# A nanobody against the helical face of an anti-sigma factor antagonist

An arginine projected from one helix of the target, the anti-sigma factor antagonist of an Armatimonadota bacterium, beside a surface of glycines and aliphatic side chains. This was the site for a nanobody whose variants were each compared with the running best. All structures and outcomes here were computed, not measured.

Target sequence: MNFSVETYRLENGMPVVKLGGEVDVYTTPKMKEQLASLIESGSQRIAVDLSEVNYFDSTALGALIGALRRVKEQEGSILVIGAQPRVRRVFEVTGLDGVFEMYESADQVSKL

Starting nanobody: QVQLQESGGGLVQAGGSLRLSCAASGSINDDAVMGWYRQAPGKEREFVAAIIDKILGNYADSVKGRFTISRDNAKNTVYLQMNSLKPEDTAVYYCAVLGFGDLGQIYWGQGTQVTVSS

Backbone model:
């Protein structure tokens, strides 16, 4: 399965980092680069779309936690879109499904 | 490799307080997730509270307002202050660390018993 990363904006202007495939120790740096770029350019609310992600481990989760810490310094948030059951379980086992704002679809986030 | 040692469990009357401690050995950075989980007899282990840095905390709904998690990064220690304890809080409490850079590894402590009598 091929890893992919794409950054775009929803109709309400919120940036989205959309990932596909496996997010692990080898591919997480690309996700981190996109998140860091958005944070450094002033984004306070960033959505991460995991709807096409089939593997997401603790390395990937750690990168999201780091991004969350950075946006929280400016009262921002990280929103997670479309986590499939196996991926959602990573958040549930760690209790972080209550820390990240979890949504099923980009449509839900575009109404914010 | 991370090793965890919990302390502070015991027997307490309903309405009372306990403070759990979990000291971690080995290299743990400030971005590591440290948390508390509990397992009552005949039930699955459940999330209680987690902290991602000394500032950010997350809590299970059943403990919000009563439990406070905190972290001393200099001592690599996480604490759980448990106030207004209820018999339903009776469980073995486990400390856990999710280490950055480890491929999905969660490090668990041995657990400490908390018993809340009515």
């Amino acid at each position: 399965m091929n890893f992919s990363v794409e950054t775009y904006r929803l109709e309400n202007g919120m940036p989205v980092v959309k990932l596909g495939g496996e997010v692990d120790v080898y591919t997480t740096p690309k996700m981190k680069e996109q998140l860091a770029s958005l944070i450094e350019s002033g984004s306070q609310r960033i959505a991460v779309d995991l709807s096409e992600v089939n593997y997401f481990d603790s390395t990937a989760l750690g990168a999201l936690i780091g991004a969350l810490r950075r946006v929280k310094e400016q009262e921002g948030s990280i929103l997670v879109i479309g986590a499939q059951p196996r991926v959602r379980r990573v958040f549930e086992v760690t209790g972080l499904d209550g820390v990240f704002e979890m949504y099923e679809s980009a449509d839900q986030v575009s109404k914010l | 490799q991370v090793q965890l040692q919990e302390s502070g469990g015991g027997l307490v009357q309903a309405g009372g307080s306990l403070r759990l401690s979990c000291a971690a050995s080995g290299s743990i950075n400030d971005d590591a997730v440290m948390g508390w989980y509990r397992q009552a007899p005949g039930k699955e282990r459940e999330f209680v509270a987690a902290i991602i840095d000394k500032i950010l905390g997350n809590y299970a709904d059943s403990v919000k307002g009563r439990f406070t998690i905190s972290r001393d990064n200099a001592k690599n220690t996480v604490y759980l202050q448990m106030n207004s304890l209820k018999p339903e809080d009776t469980a073995v409490y486990y400390c856990a660390v999710l280490g950055f850079g480890d491929l999905g590894q969660i490090y668990w402590g041995q657990g400490t018993q908390v018993t809340v009598s009515s």

Numbering is sequential along each chain. Initially, binder D31 and D53 formed salt bridges with that arginine, R69. CDR2 lay against target I65, L68, L96 and V99, framework Y37 and F47 met target V93 to G95, and CDR3 reached target S58, L61 and V93.

## Along the arginine's helix

The first variant, L56→I, changed a CDR2 leucine that rested on target L68. It scored level with the start and was not kept. The isoleucine touched target K72 instead, and binder Y37 lost its hydrogen bond to the target's V93 backbone.

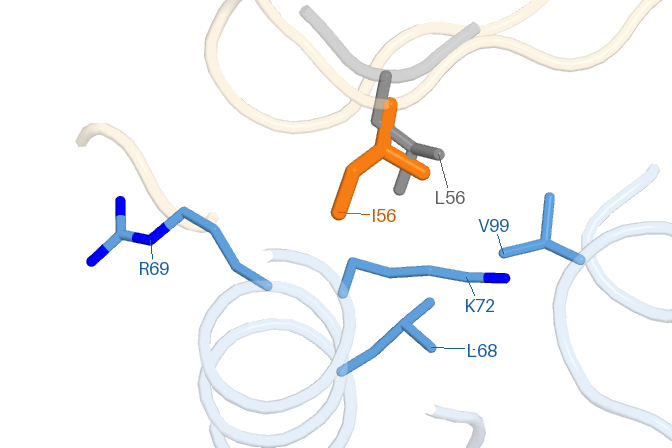
L56→I near target L68, R69, K72 and V99, with the old side chain gray, the new one orange and target residues blue. Here and below, any dashes link polar atoms that lie close in one sampled model; a bond that most other predictions lack is treated as absent in the text.

D53→E/L98→D/D102→G altered a salt-bridge partner of target R69, a leucine against target S58 and L61, and an aspartate that grazed that serine. The variant scored below the start and could not be placed reliably. Putting a carboxylate on a partly nonpolar surface may have been costly, though no substitution was isolated.

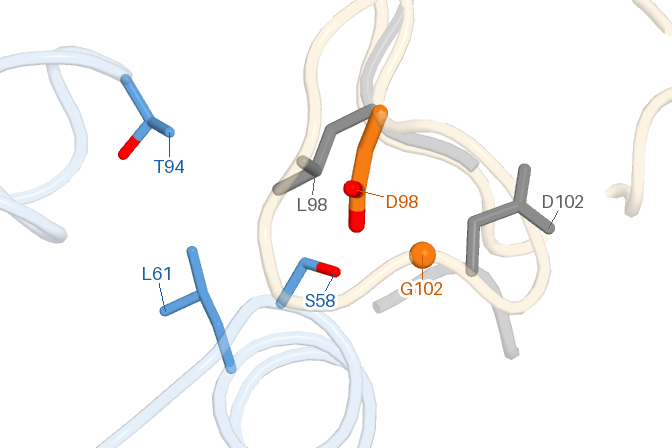
L98→D and D102→G laid onto the earlier pose, near target S58, L61 and T94.

In D31→N/L56→I/G104→L, the original residues had respectively paired with target R69, leaned on target L68 and brushed target S58. The combination was predicted to improve binding and became the running best.

The pose shifted. Binder N31 hydrogen-bonded to target R69 and the G62 backbone while touching I65, and binder I56 spanned target L68, R69, K72 and V99. In CDR3, F100 reached target L61, the L104 and G101 backbones bonded to target S58, and G101 also bonded to the target's T59 backbone. Since L56→I alone had been neutral, the gain probably needed at least one of the other substitutions.

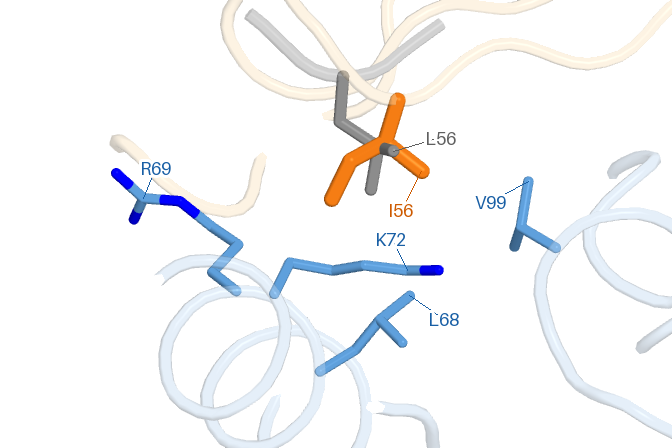
L56→I among target L68, R69, K72 and V99.

Next, D30→Q/N31→W/L98→N replaced that new asparagine, an aspartate contacting target R69, and a leucine now lying on target T94. It scored far below the running best, with no dependable pose. Tryptophan may have been too bulky so near the helix, and position 98 had again turned polar.

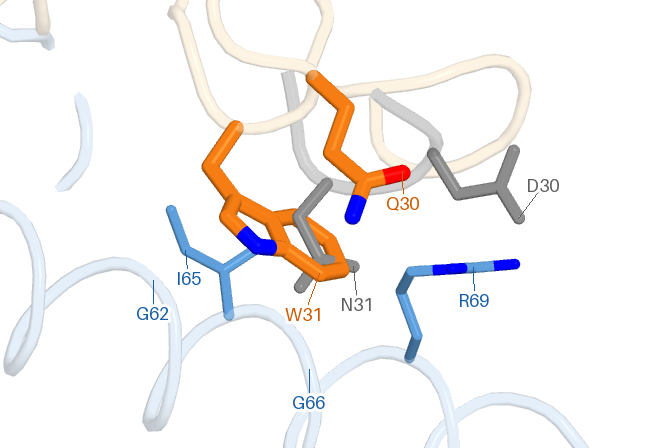
N31→W and D30→Q beside target G62, I65, G66 and R69.

## CDR3 and the start of the helix

F100→Y added a hydroxyl to a ring seated on target S58, L61, G62 and I65. This was expected to hurt binding. The tyrosine held no consistent contact, the pose moved, and the backbone bond to target T59 disappeared, as did CDR2 packing against target R69 and K72. A helical glycine leaves room for a ring to approach, and this spot probably accommodated the extra polar group poorly.

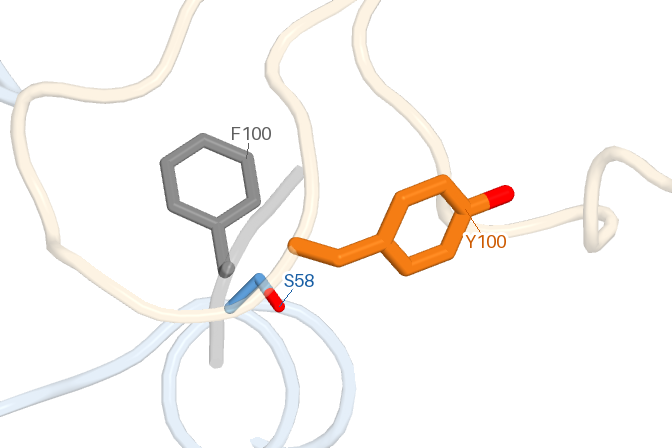
F100→Y near target S58, with the old binder laid onto the new pose.

G101→N/D102→R changed the glycine bonded to target S58 and T59 and an aspartate that skimmed target V25 and D57 to T59. The pair scored below the running best. Binder R102 gained packing and a hydrogen bond with target Y55, but binder N101 lost the bond to T59, and binder L104 its bond to S58. The backbone network apparently mattered more than the new contact.

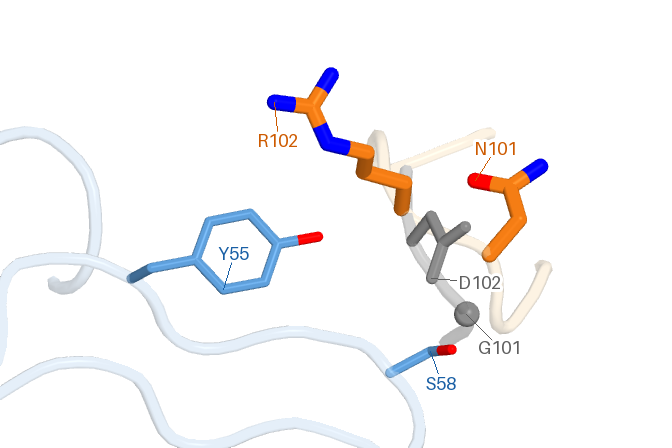
D102→R and G101→N near target Y55 and S58, with the old binder laid onto the new pose.

L103→V shortened a residue whose backbone hydrogen-bonded to target S58. It scored above the running best and was carried forward. Valine made the same bond, so the contacts did not explain the gain.

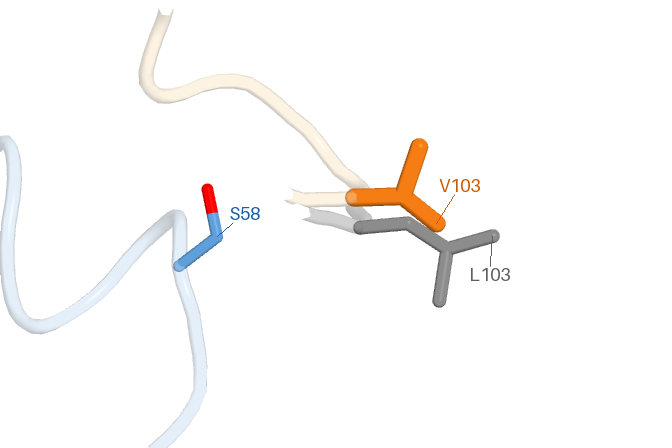
L103→V beside target S58.

## CDR2 and its neighboring loops

N58→S/G99→Q replaced a CDR2 asparagine, which bonded to the target's G95 backbone and touched G98 and V99, and a CDR3 glycine that grazed target S58. This was expected to help and was kept. The binder's new S58 retained the G95 bond and G98 contact, while its Q99 remained marginal. Binder N31 also regained its bond to target G62, which had lapsed along the way. The smaller serine may have let the loops settle, but the substitutions were not separated.

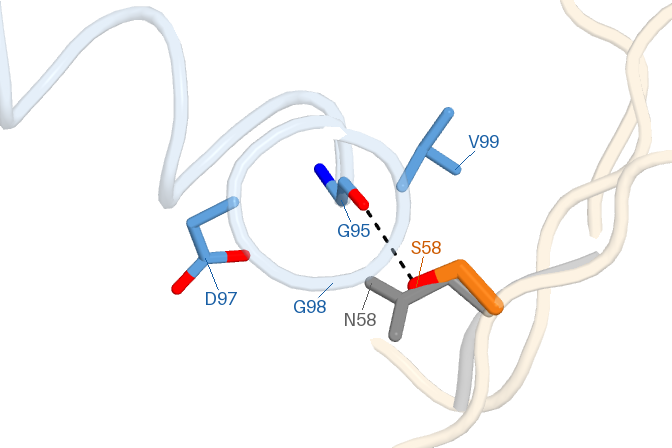
Binder N58→S near target G95, D97, G98 and V99.

I52→K/F100→H changed an isoleucine lying on target I65 and R69, and the phenylalanine, whose contacts now extended to target T94 and L96. It was predicted to impair binding severely, and no reliable complex emerged. Lysine near arginine could be repelled, and histidine is a more polar cover for a hydrophobic patch; either might have been responsible.

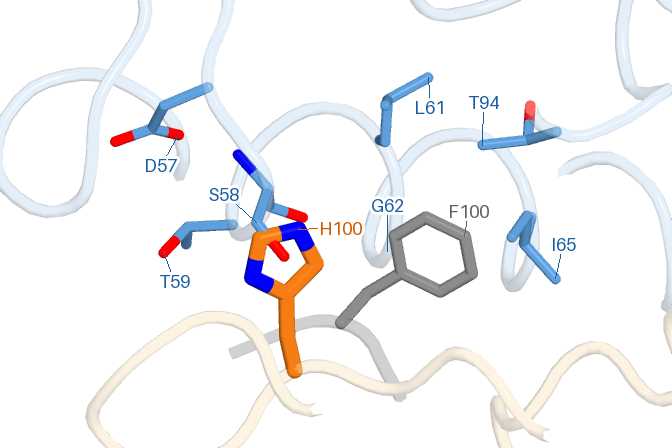
F100→H laid onto the earlier pose, near target S58, L61, G62, I65 and T94.

G57→T gave a side chain to a position only glancing off target G98 and V99. The variant scored above the running best and replaced it. Threonine's contacts were equally faint and offered no explanation, although replacing glycine can stiffen a loop.

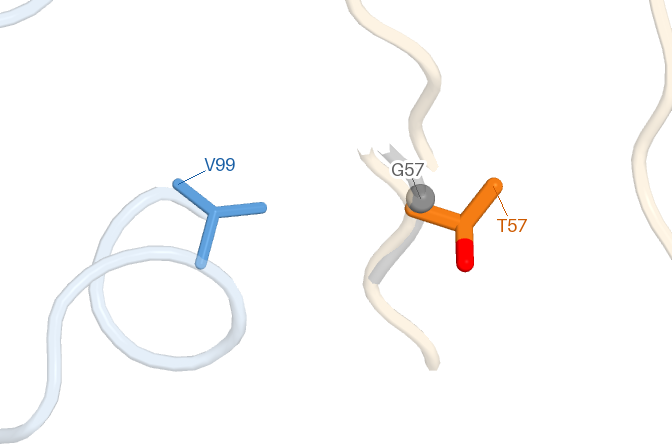
G57→T beside target V99.

## Around the arginine and the rim

D30→E lengthened a CDR1 side chain that by now scarcely reached target R69. Predicted binding was essentially unchanged, so aspartate stayed. Glutamate added packing, a backbone hydrogen bond and a salt bridge with the arginine, perhaps offset by the cost of desolvating and ordering it.

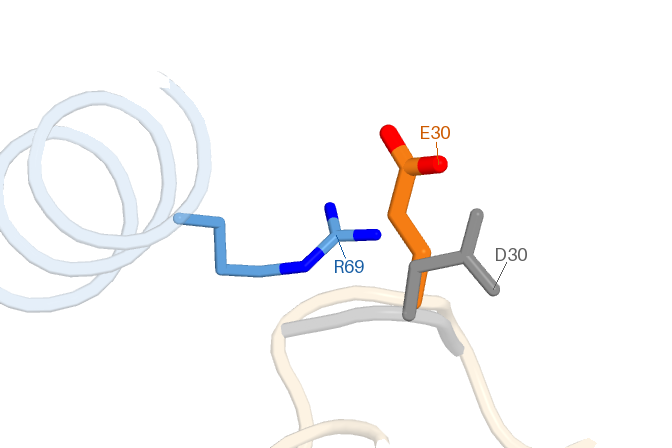
D30→E beside target R69.

T57→H/Q99→H/L104→H replaced a threonine close to target G98 and V99, a glutamine brushing target S58, and a leucine whose backbone bonded to that serine. The set was expected to hurt. Binder H57 stayed peripheral, H99 had no stable partner, and H104 touched the serine without the bond. Binder V103 lost its bond too, and F100 no longer contacted target G62, suggesting that CDR3 had been disturbed.

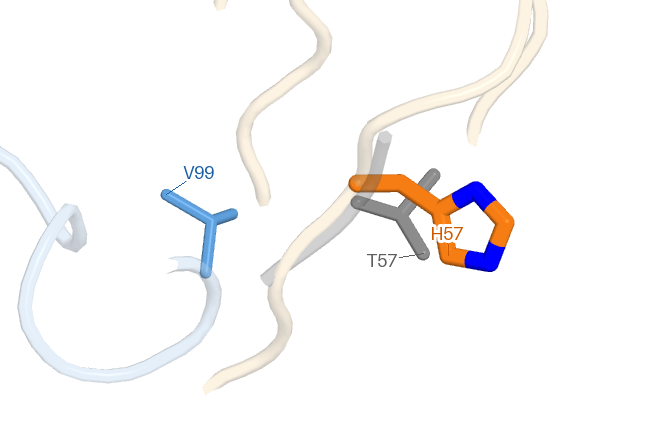
T57→H beside target V99.

I52→V trimmed one carbon from the residue resting against target I65 and R69. It scored below the running best. Valine still met the arginine but no longer reached I65, so isoleucine's extra length probably supplied useful hydrophobic contact.

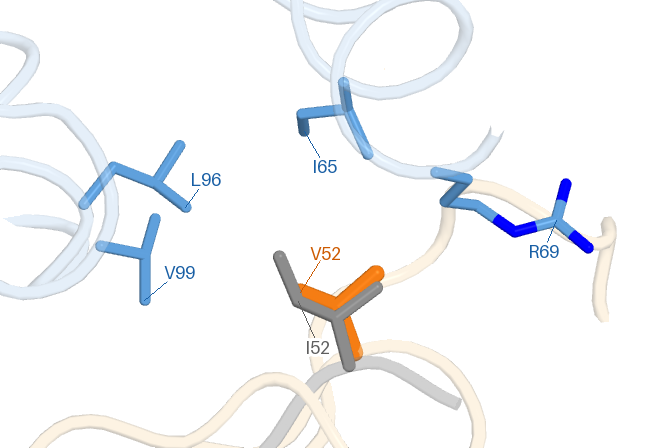
I52→V among target I65, R69, L96 and V99.

D30→E/M34→L/D53→G changed the aspartate grazing target R69, a methionine without steady target contact, and the aspartate salt-bridged to R69. It scored about even with the running best and was not adopted. Binder E30 again engaged the arginine, while L34 and G53 made no lasting contact. One salt bridge may have replaced the other, or neither contributed much.

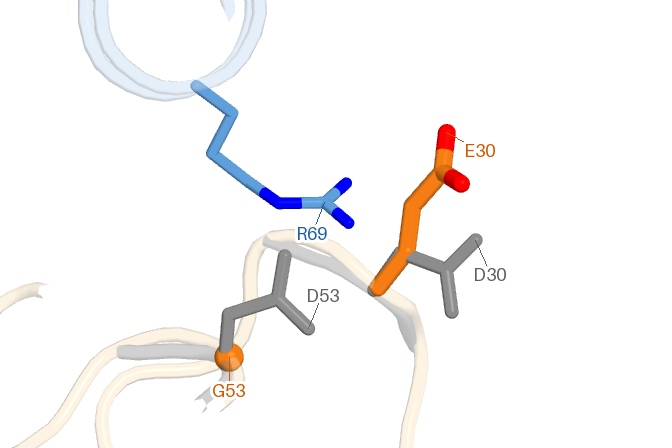
D30→E and D53→G around target R69.

## CDR3 and the hydrophobic center

D102→P put proline at a position lightly touching target V25, S58 and T59. It was expected neither to help nor to hurt, and aspartate was retained. Proline skimmed the latter two residues, and binder V103 lost its bond to target S58, suggesting that this bond alone was dispensable.

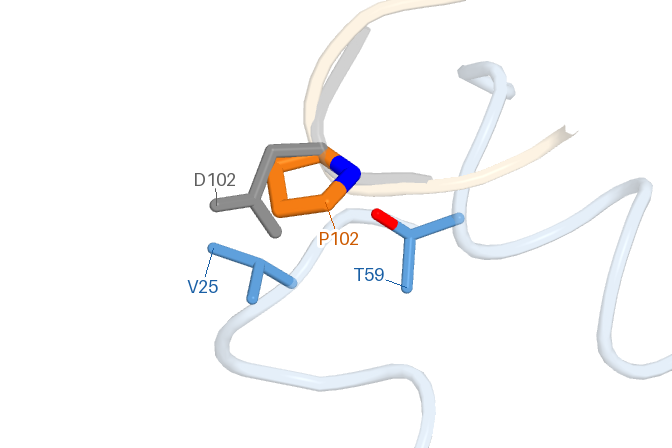
D102→P near target V25 and T59.

T57→L/F100→D/L104→H altered the threonine near target G98 and V99, the ring covering target S58, L61, G62, I65 and L96, and the leucine bonded to target S58. It scored far below the running best.

In a shifted pose, binder L57 reached target L68, V99 and K72, and binder V33, Y37 and F47 found new contacts. However, binder D100 only grazed target G62, and H104 only grazed target S58. Binder N31 also lost target G62 and I65, and Y37 its bond to target V93. Exchanging the ring for a charge was a likely cause, though not an isolated one.

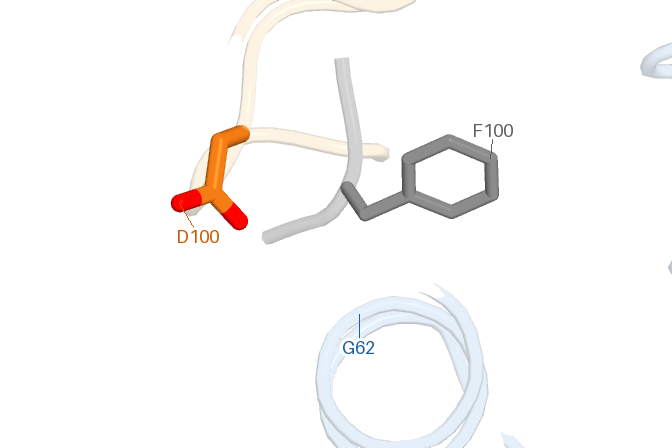
F100→D near target G62, with the old binder laid onto the new pose.

D30→L/S58→R/F100→Y changed the aspartate near target R69, the binder serine contacting target G95 and G98, and the same central ring. It was predicted to impair binding greatly. Binder L30 lay against R69, and binder R58 kept the G95 bond while adding packing and a salt bridge to target D97. Y100 retained the ring's contacts except target L96, but the bonds from binder N31 to target G62 and binder Y37 to target V93 vanished. Tyrosine had scored poorly alone and plausibly contributed again.

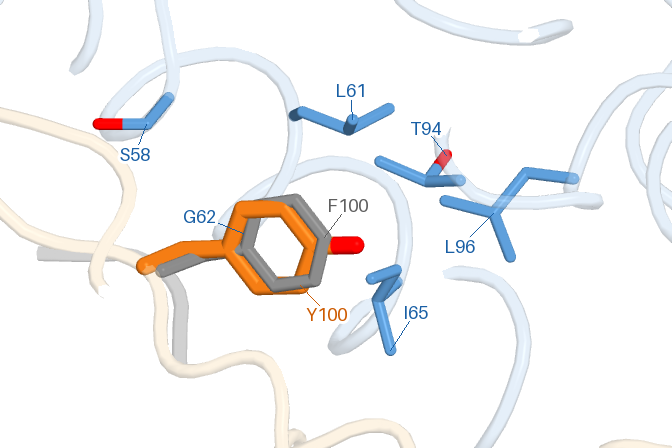
F100→Y among target S58, L61, G62, I65, T94 and L96.

## The whole interface

The overall best design carried D31→N/L56→I/G57→T/N58→S/G99→Q/L103→V/G104→L. It scored far above the start, with a confidently predicted interface.

Final nanobody: QVQLQESGGGLVQAGGSLRLSCAASGSINDNAVMGWYRQAPGKEREFVAAIIDKIITSYADSVKGRFTISRDNAKNTVYLQMNSLKPEDTAVYYCAVLQFGDVLQIYWGQGTQVTVSS

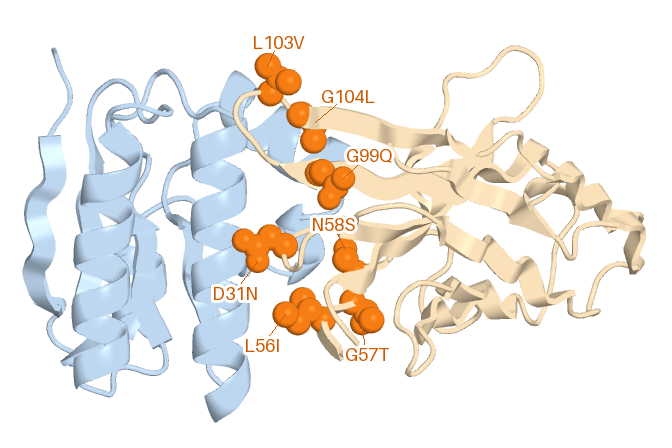
The final complex, with the target pale blue, the binder pale orange and side chains that differ from the start as orange spheres.

The predictions favored a closely fitted hydrophobic center: phenylalanine at binder position 100 over target L61, G62 and I65, and isoleucine at 52 reaching target I65. Binder I56, L98 and F47 extended that packing. Around it, the favored designs hydrogen-bonded CDR3's backbone at G101, V103 and L104 to target S58, and at G101 to T59. Neutral polar side chains at binder N31, Y37 and S58 bonded to the target's backbone, while binder D53 paired with target R69. Threonine at 57 and valine at 103 were each favored without an evident new contact.

The predictions argued against tyrosine at binder position 100 and valine at 52. Less certainly, because these came in combinations, they disfavored polar or charged replacements at 52, 98 and 100, bulk at 31, and changes that loosened several CDR3 backbone bonds. Extra salt bridges at the rim brought no evident predicted gain, and new peripheral contacts did not compensate for a disturbed center.